An antibody Fv against a MoaD/ThiS family protein

The target, a MoaD/ThiS family protein from Lactobacillaceae: MVTVQLRGIAEGRLGVNHIAYDLRLGSKVKDMIKKVVSLDEDLKHNIFNTTLNEPRKLCRVLVNGELAQFNQTLKTTDSVALVGVVTCDG

The starting Fv: VH: QVQLQQPGAELVKPGASVRLSCKASGYTDTYYYTYWVRQRPGQGLQSIGGINVNTGYANFNERFKTKATLTVDKSSSIAYLQLNSLTSEDSAVYYCTREPLMLSHPSEIYWGQGTLVTVSA VL: DIQMTQTTSSLSASLGDRVTISCRASQDVNYDVNWYQQKPDGTVKLLIYYADRLASGVSSRFSGSGSGTDYSLTIKNLEQEDIATYFCQQDWESPGTFGGGTKLEIK

This is the structural model for those sequences.
């Protein structure tokens, strides 16, 4: 079990600032993102490319304070934050 | 004890609308989804959609987007499913369910007893 | 939408038997499969979540397994109270879709 901190659009759409994720051995950052967006269709549209079945490149996840790759494996001891889309155009 | 209370039956005429209620009691969580599921006579279960009871944001199965509207009254812990332009094809049992708003897979998904909707002239 | 297929629509078994009910997804659902029991009176309860996790208050006679597209529910030591229809559901992608159900009868 890992707690995922939610910021930005994910926090706004889901109405919580953290959410528990029950991962299996070998679970990846992209699997966690896929599960988060399964909860809300507008969130899915904003941070997930449904045609390619993968997160959008602007989707940001921090693992232990550092920007993570989507194929990175998660561990139950990790500190995880989904910060959503980081934008400069407003 | 956690319970989801639904009226037992509704009899409606073709072309009318009906609003089905689902009252949650005995819950300690403040963050959850209420989902709605239809079962036609002799058939399986079909997802209609769900609503985040904290934000009021709803998602629908594509086939129900024009048939159904989901709302919630947070103060009374009642979720509503409104069905519009009813036909005999809408005659079914309508269940509500509740699960926590979490990525963790809920070990407890609660079901109401269902409301039998009968559409007849 | 992800389709969930239960090819066996009904199953007959004896008290004390072990039965396995299969469910196949049209694509990988990453263990996000729930199993439900619907009693003849229409009441529904969760048995298994996340493919192989036992729901709260459910007998250990029930177990789940599977990965990828193929999942199963096993009931051991069948009892009279196990007469029901059993549904799988994927919860990996919205909308969460259900299998067609497998009706279990005790002969």

Residues are numbered sequentially along each chain. H: and L: mark the antibody's heavy and light chains, and unprefixed residues belong to the target. All structures and binding changes were computed, and none was checked by experiment.

The site comprised helical residues G12 to L14, a loop leading into the H18 to Y21 strand, the D22 to R24 loop, and the largely helical stretch from D31 to E41. CDR-H2 met the backbone around L14 and L39, CDR-H3 lay along the strand, and light-chain carboxylates paired with R24, K34 and K35. Each trial was compared with the parent sequence, the best design up to that point.

The first trial was H:N59H in CDR-H2, where the asparagine hydrogen-bonded to the backbone of L39 and E41 and packed against E41. It was predicted to weaken binding. Histidine kept only the packing, and a new H:K65 salt bridge to E41 did not compensate. The compact amide probably fitted those backbone groups better than a ring could.

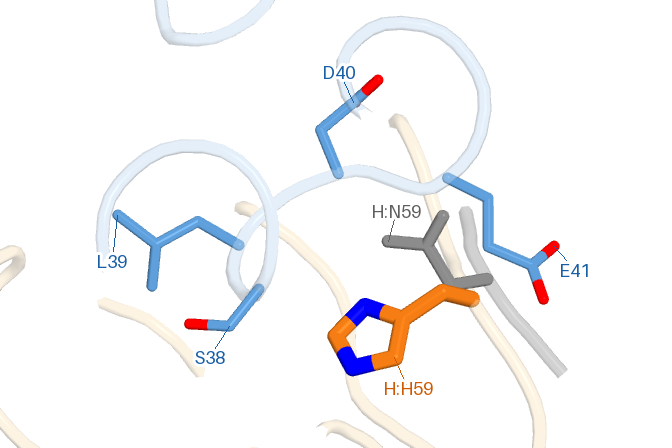
H:N59H beside S38 to E41, with the old side chain gray, the new one orange and target residues blue. In every panel, a dashed line is a polar contact in that particular model; the text counts only contacts that most of the models share.

Trial 2 combined H:Y31N in CDR-H1 with H:S104G in CDR-H3. The tyrosine had packed on V16, while the serine grazed M1, A20 and D22. The pair scored above the start and became the parent sequence. Both new residues touched the target only lightly, and L:Y50 lost its contacts with D22, so the contacts do not explain the gain. Glycine may have let the loop settle more comfortably, but neither substitution was tested alone.

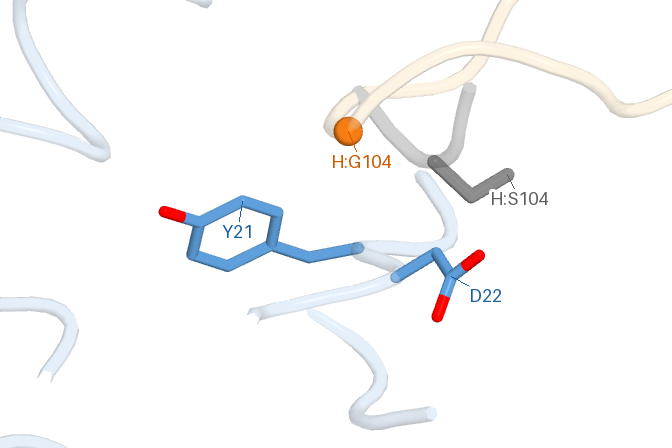
H:S104G near Y21 and D22, with the old binder overlaid on the new pose.

Trial 3 paired H:Y33F with H:T55D. The CDR-H1 tyrosine packed on L39 and hydrogen-bonded to its backbone, and the CDR-H2 threonine brushed G12 to G15. The result was computed to be strongly unfavorable. No reliable pose emerged, leaving no contacts to interpret. Either the missing hydroxyl or a negative charge near the carbonyls at the helix end could have been responsible.

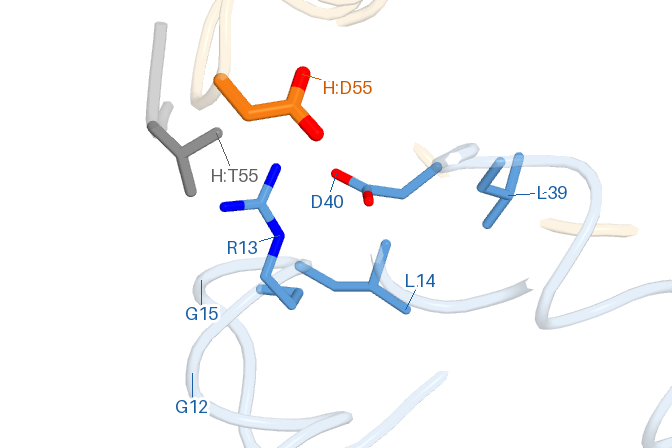
H:T55D with G12 to G15, L39 and D40.

In trial 4, H:N59R replaced the asparagine that bonded to the L39 and E41 backbone and packed on D40 and E41. This scored below the parent sequence. Arginine formed a salt bridge with E41 and reached the backbone of V37 and S38, but came close to the like charge of K44. As with histidine, the original hydrogen bonds disappeared, suggesting that they mattered more than pairing with E41's charge.

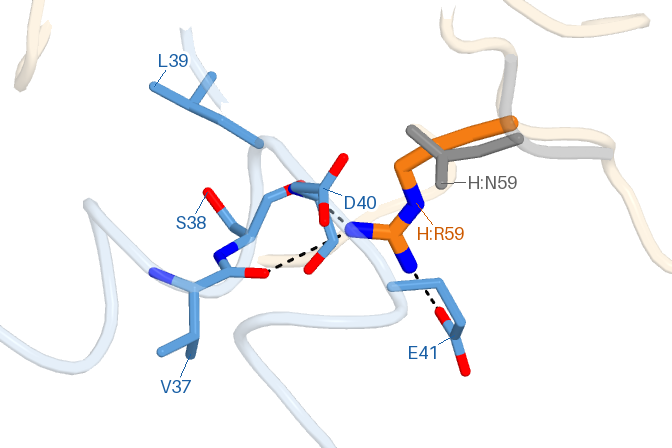
H:N59R alongside V37 to E41.

Trial 5 made H:Y33F alone, removing the hydroxyl from the tyrosine that packed on and bonded to L39. Predicted binding was essentially unchanged, and the parent sequence stayed. Phenylalanine still packed on L39, so the hydrogen bond appeared dispensable. That pointed to H:T55D, alone or in combination, as the trouble in trial 3.

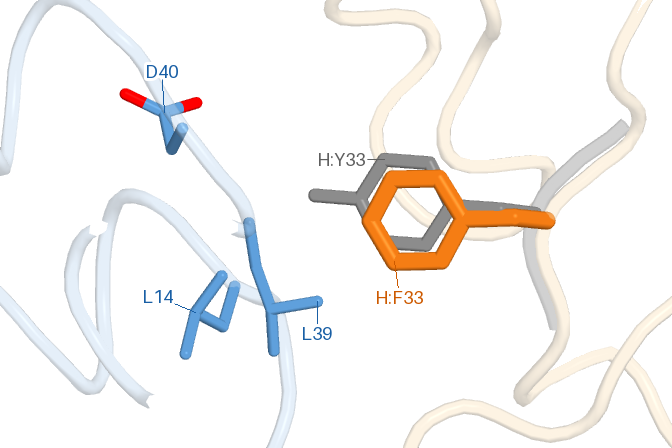
H:Y33F with L14, L39 and D40.

Trial 6 introduced L:D91Q in CDR-L3, where the aspartate's backbone hydrogen-bonded to K35. It scored level with the parent sequence and was not kept. Glutamine made the same bond, as one might expect of a main-chain contact.

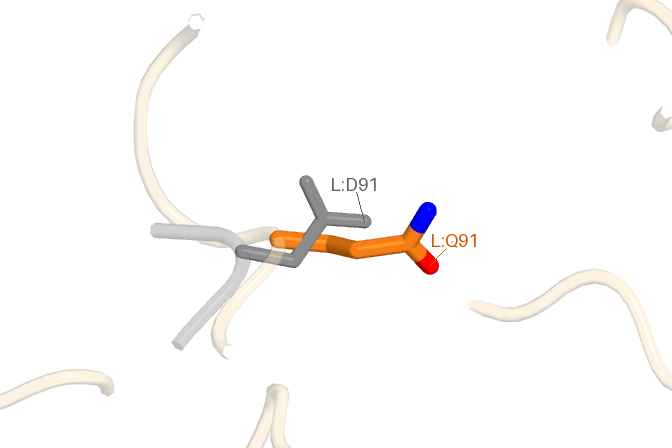
L:D91Q, with no target residue near enough to draw.

Trial 7 brought together H:Y33I and L:D52R, replacing the ring on L39 and the CDR-L2 aspartate that formed a salt bridge with R24. The combination was predicted to weaken binding. Isoleucine hardly reached L39, arginine found no stable partner, and L:Y31 lost its packing on R24. Reversing the charge opposite R24 was a plausible cause, though the two effects were not separated.

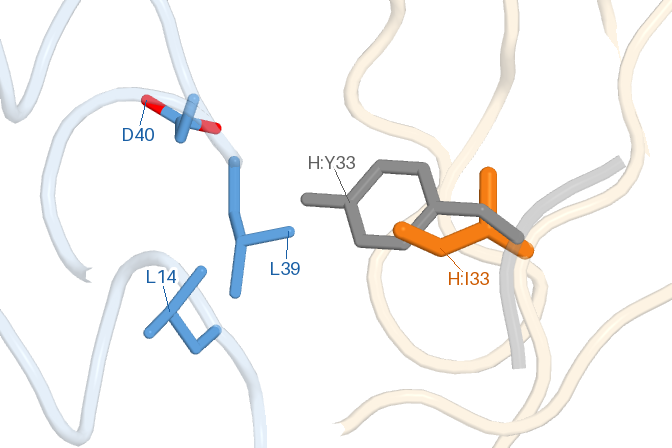
H:Y33I with L14, L39 and D40.

Trial 8 made H:M102D in CDR-H3, where methionine packed against M1 and A20. This was predicted to strengthen binding, and it was carried forward as the new parent sequence. Both H:D102 and H:G104 now formed main-chain hydrogen bonds with A20, H:H105 packed on Y21, and L:Y50 regained its bond to the D22 backbone. Some packing on I19 and the H:Y33 hydrogen bond were lost. The short polar side chain seemingly helped by letting the loop lie against the strand's backbone.

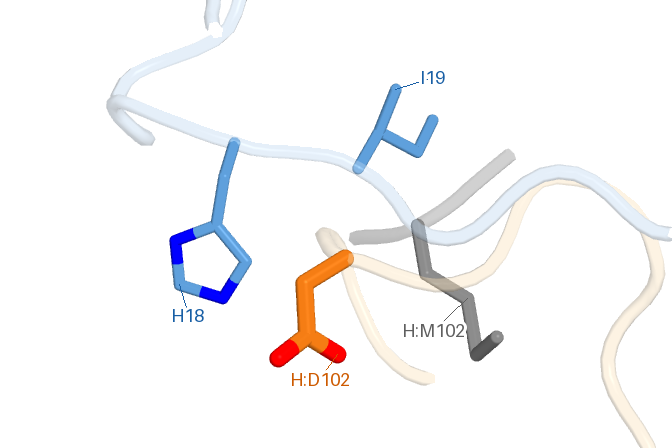
H:M102D near target residues H18 and I19, with the old binder overlaid on the new pose.

Next door, trial 9 tested H:L101F at a leucine that packed on V16. The substitution was computed to be unfavorable. Phenylalanine also packed on V16, but H:G104 lost its bond to A20, and H:H105 lost its Y21 packing and its bond to the D22 backbone. The larger ring probably displaced the rest of the loop.

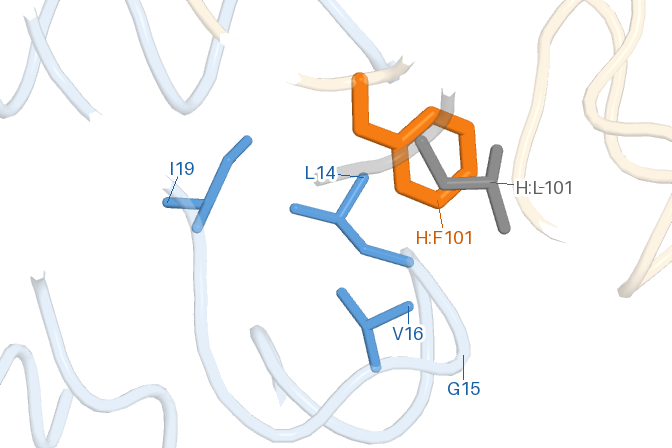
H:L101F among target residues L14, G15, V16 and I19.

Trial 10 combined H:Y33M, at the tyrosine resting on L39, with L:D52W, at the aspartate paired with R24. It scored far below the parent sequence. Methionine only grazed L39, tryptophan made no lasting contact, and the pose shifted, with H:D102 and H:H105 losing contacts along A20 to D22. As in trial 7, the R24 salt bridge was a suspect, but position H:33 had changed too.

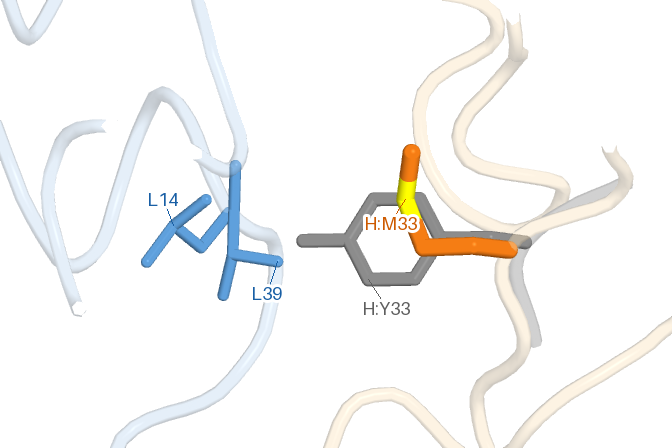
H:Y33M beside L14 and L39.

Trial 11, H:D102Q, changed the aspartate whose main chain bonded to A20. The model predicted weaker binding. Glutamine merely brushed M1, I19, A20 and D22, while the A20 bonds from H:102 and H:G104 vanished along with the H:H105 packing on Y21. Polarity alone was apparently insufficient, and a side chain of roughly methionine's length seemed to undo the close fit.

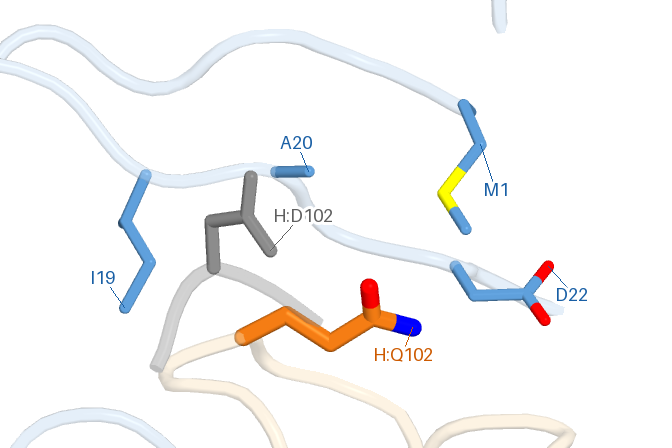
H:D102Q with M1, I19, A20 and D22, the old binder overlaid on the new pose.

Trial 12 made L:R53Y in CDR-L2, where the arginine sat near the like charge of R24. It scored below the parent sequence. Tyrosine packed on R24 and L25 and bonded to the R24 backbone, but the pose moved, costing the H:D102 bond to A20 and the H:H105 packing on Y21. The local improvement was probably outweighed by the disturbance to CDR-H3.

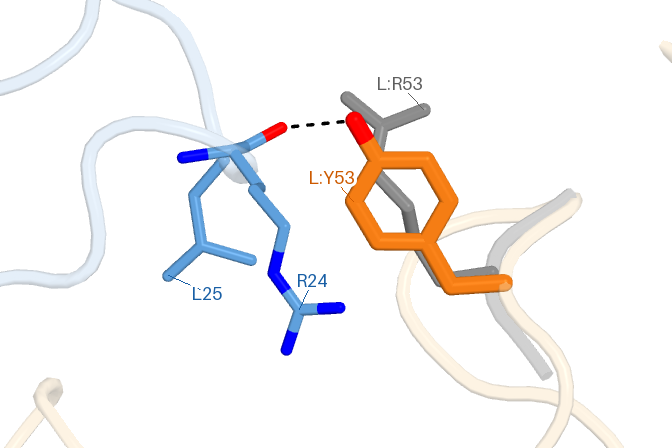
L:R53Y next to target residues R24 and L25, with the old binder overlaid on the new pose.

Trial 13 paired H:H105N with L:E93D. The histidine packed on Y21 and D22 and bonded to the D22 backbone, and the CDR-L3 glutamate packed on K34 and formed a salt bridge with it. Together they were computed to be unfavorable. Asparagine retained only the D22 packing, while aspartate paired with K34 and K44 but no longer packed on K34. Either shortening could have cost more than the added salt bridge returned.

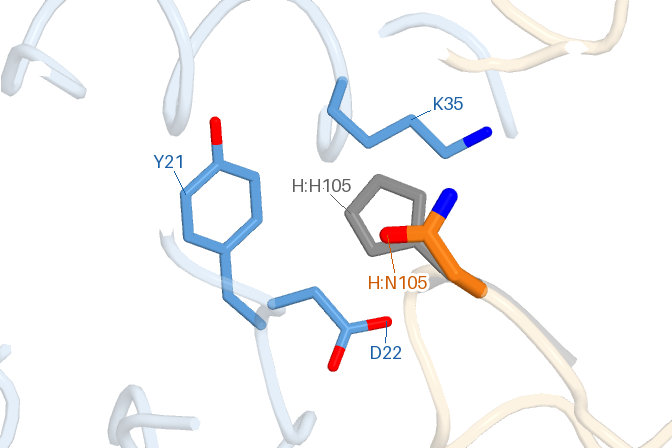
H:H105N with Y21, D22 and K35.

Trial 14 joined H:D102N to H:L103Y. The aspartate held its main-chain bond to A20, and the leucine by now only skimmed I19 and A20. Binding was predicted to stay about the same, so the parent sequence was retained. Asparagine preserved the A20 bond, packed on V16 and bonded to the backbone of target H18, while tyrosine packed on A20. Short length seemed to matter more than charge at H:102, although the two substitutions could have offset each other.

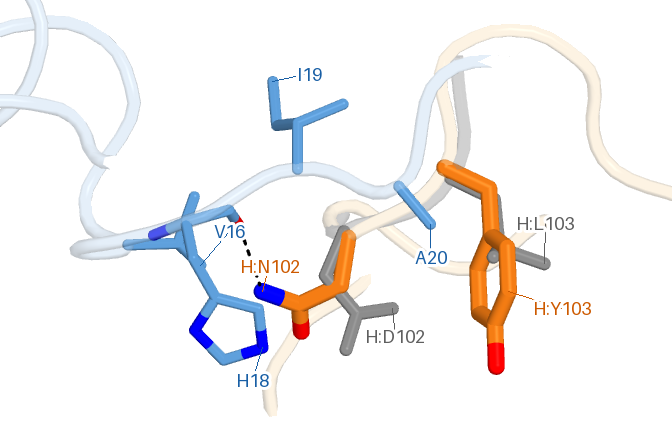
H:D102N and H:L103Y against V16 and target residues H18 to A20.

Trial 15 combined H:A58T, at a CDR-H2 alanine with no stable target contact, and H:D102M, at the aspartate bonded to A20. The pair was predicted to weaken binding. Threonine gained a main-chain bond with E41, but H:N59 lost its hold on that residue. Methionine again packed on M1 and A20 without the backbone bond. Reversing trial 8 probably explained some of the decline, with the threonine's share unknown.

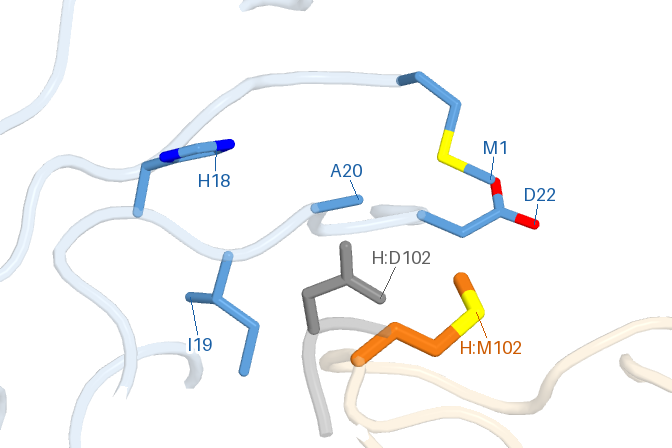
H:D102M with M1, target residues H18 to A20, and D22.

Trial 16 made H:Y57H and H:H105S, replacing the CDR-H2 tyrosine packed on R13 and the histidine lying against Y21 and D22. This design scored below the parent sequence. H:H57 kept the packing and added hydrogen bonds to R13, but serine lost touch with the target, and the H:D102 bond to A20 broke. Taken with trial 13, this suggested a need for the ring at H:105, though neither trial isolated it.

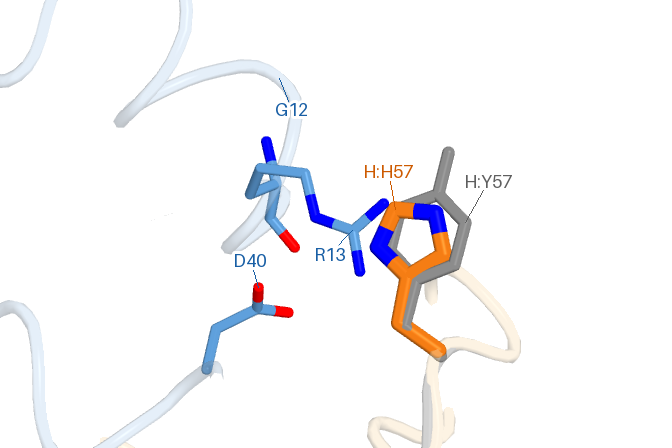
H:Y57H with G12, R13 and D40.

Trial 17 tested H:Y33M by itself, at the tyrosine packed on L39. The change was computed to be roughly neutral and was not adopted. Methionine scarcely touched L39, so even the ring's packing seemed to contribute little. The large drop in trial 10 therefore probably came from L:D52W, alone or in concert with the methionine.

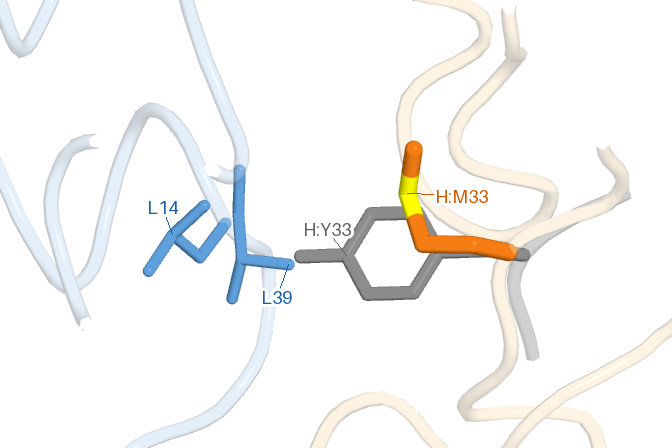
H:Y33M near L14 and L39.

Trial 18 combined H:Y57P with L:R53T, replacing the tyrosine on R13 and the arginine near R24. It was predicted to weaken binding greatly. Neither new residue held a target contact, the pose shifted, and H:D102 and H:H105 lost contacts along A20 to D22. Proline may have distorted CDR-H2 besides giving up the R13 packing, but the threonine could also have contributed.

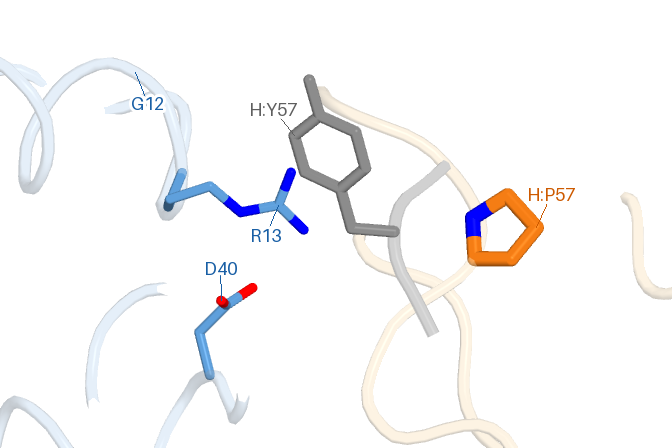
H:Y57P with G12, R13 and D40.

The best design overall was that of trial 8, carrying H:Y31N, H:M102D and H:S104G. It scored far above the start, with a confidently predicted interface.

The final sequence: VH: QVQLQQPGAELVKPGASVRLSCKASGYTDTNYYTYWVRQRPGQGLQSIGGINVNTGYANFNERFKTKATLTVDKSSSIAYLQLNSLTSEDSAVYYCTREPLDLGHPSEIYWGQGTLVTVSA VL: DIQMTQTTSSLSASLGDRVTISCRASQDVNYDVNWYQQKPDGTVKLLIYYADRLASGVSSRFSGSGSGTDYSLTIKNLEQEDIATYFCQQDWESPGTFGGGTKLEIK

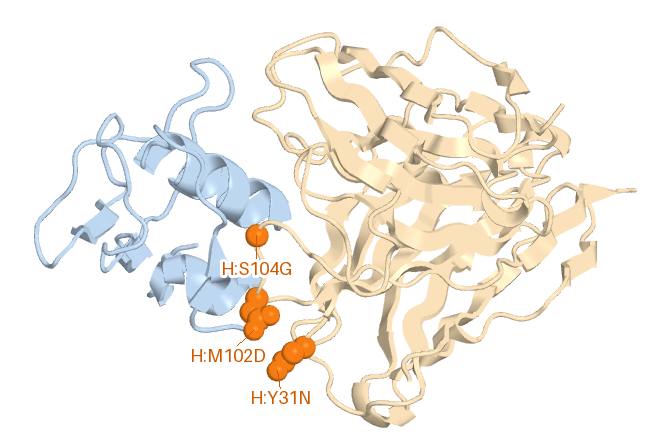
The final complex, with the target pale blue, the binder pale orange and side chains that differ from the start as orange spheres.

The predictions favored a binder whose CDR-H3 lay closely along A20 to D22. That meant a short polar residue at H:102, aspartate or possibly asparagine, rather than methionine or glutamine, and leucine rather than phenylalanine at H:101 against V16. The favored loop also had glycine at H:104 and histidine at H:105 against Y21, though both were changed only in paired substitutions.

Around this loop, the predictions favored asparagine at H:59 for the L39 and E41 backbone, and keeping the carboxylate at L:52 opposite R24. The best design also retained H:Y57 on R13, H:N52 and H:N54 on the L14 and G15 backbone, and L:D32, L:W92 and L:E93 around K34 and K35, though their individual worth was not established. H:33 tolerated phenylalanine or methionine, and L:91 tolerated glutamine. The changes to avoid were larger residues at H:59, replacement of L:R53 despite its apparent charge conflict and, on evidence from pairs, aspartate at H:55 and proline at H:57. New local contacts did not pay in these models when they came at the expense of the backbone pairing with A20.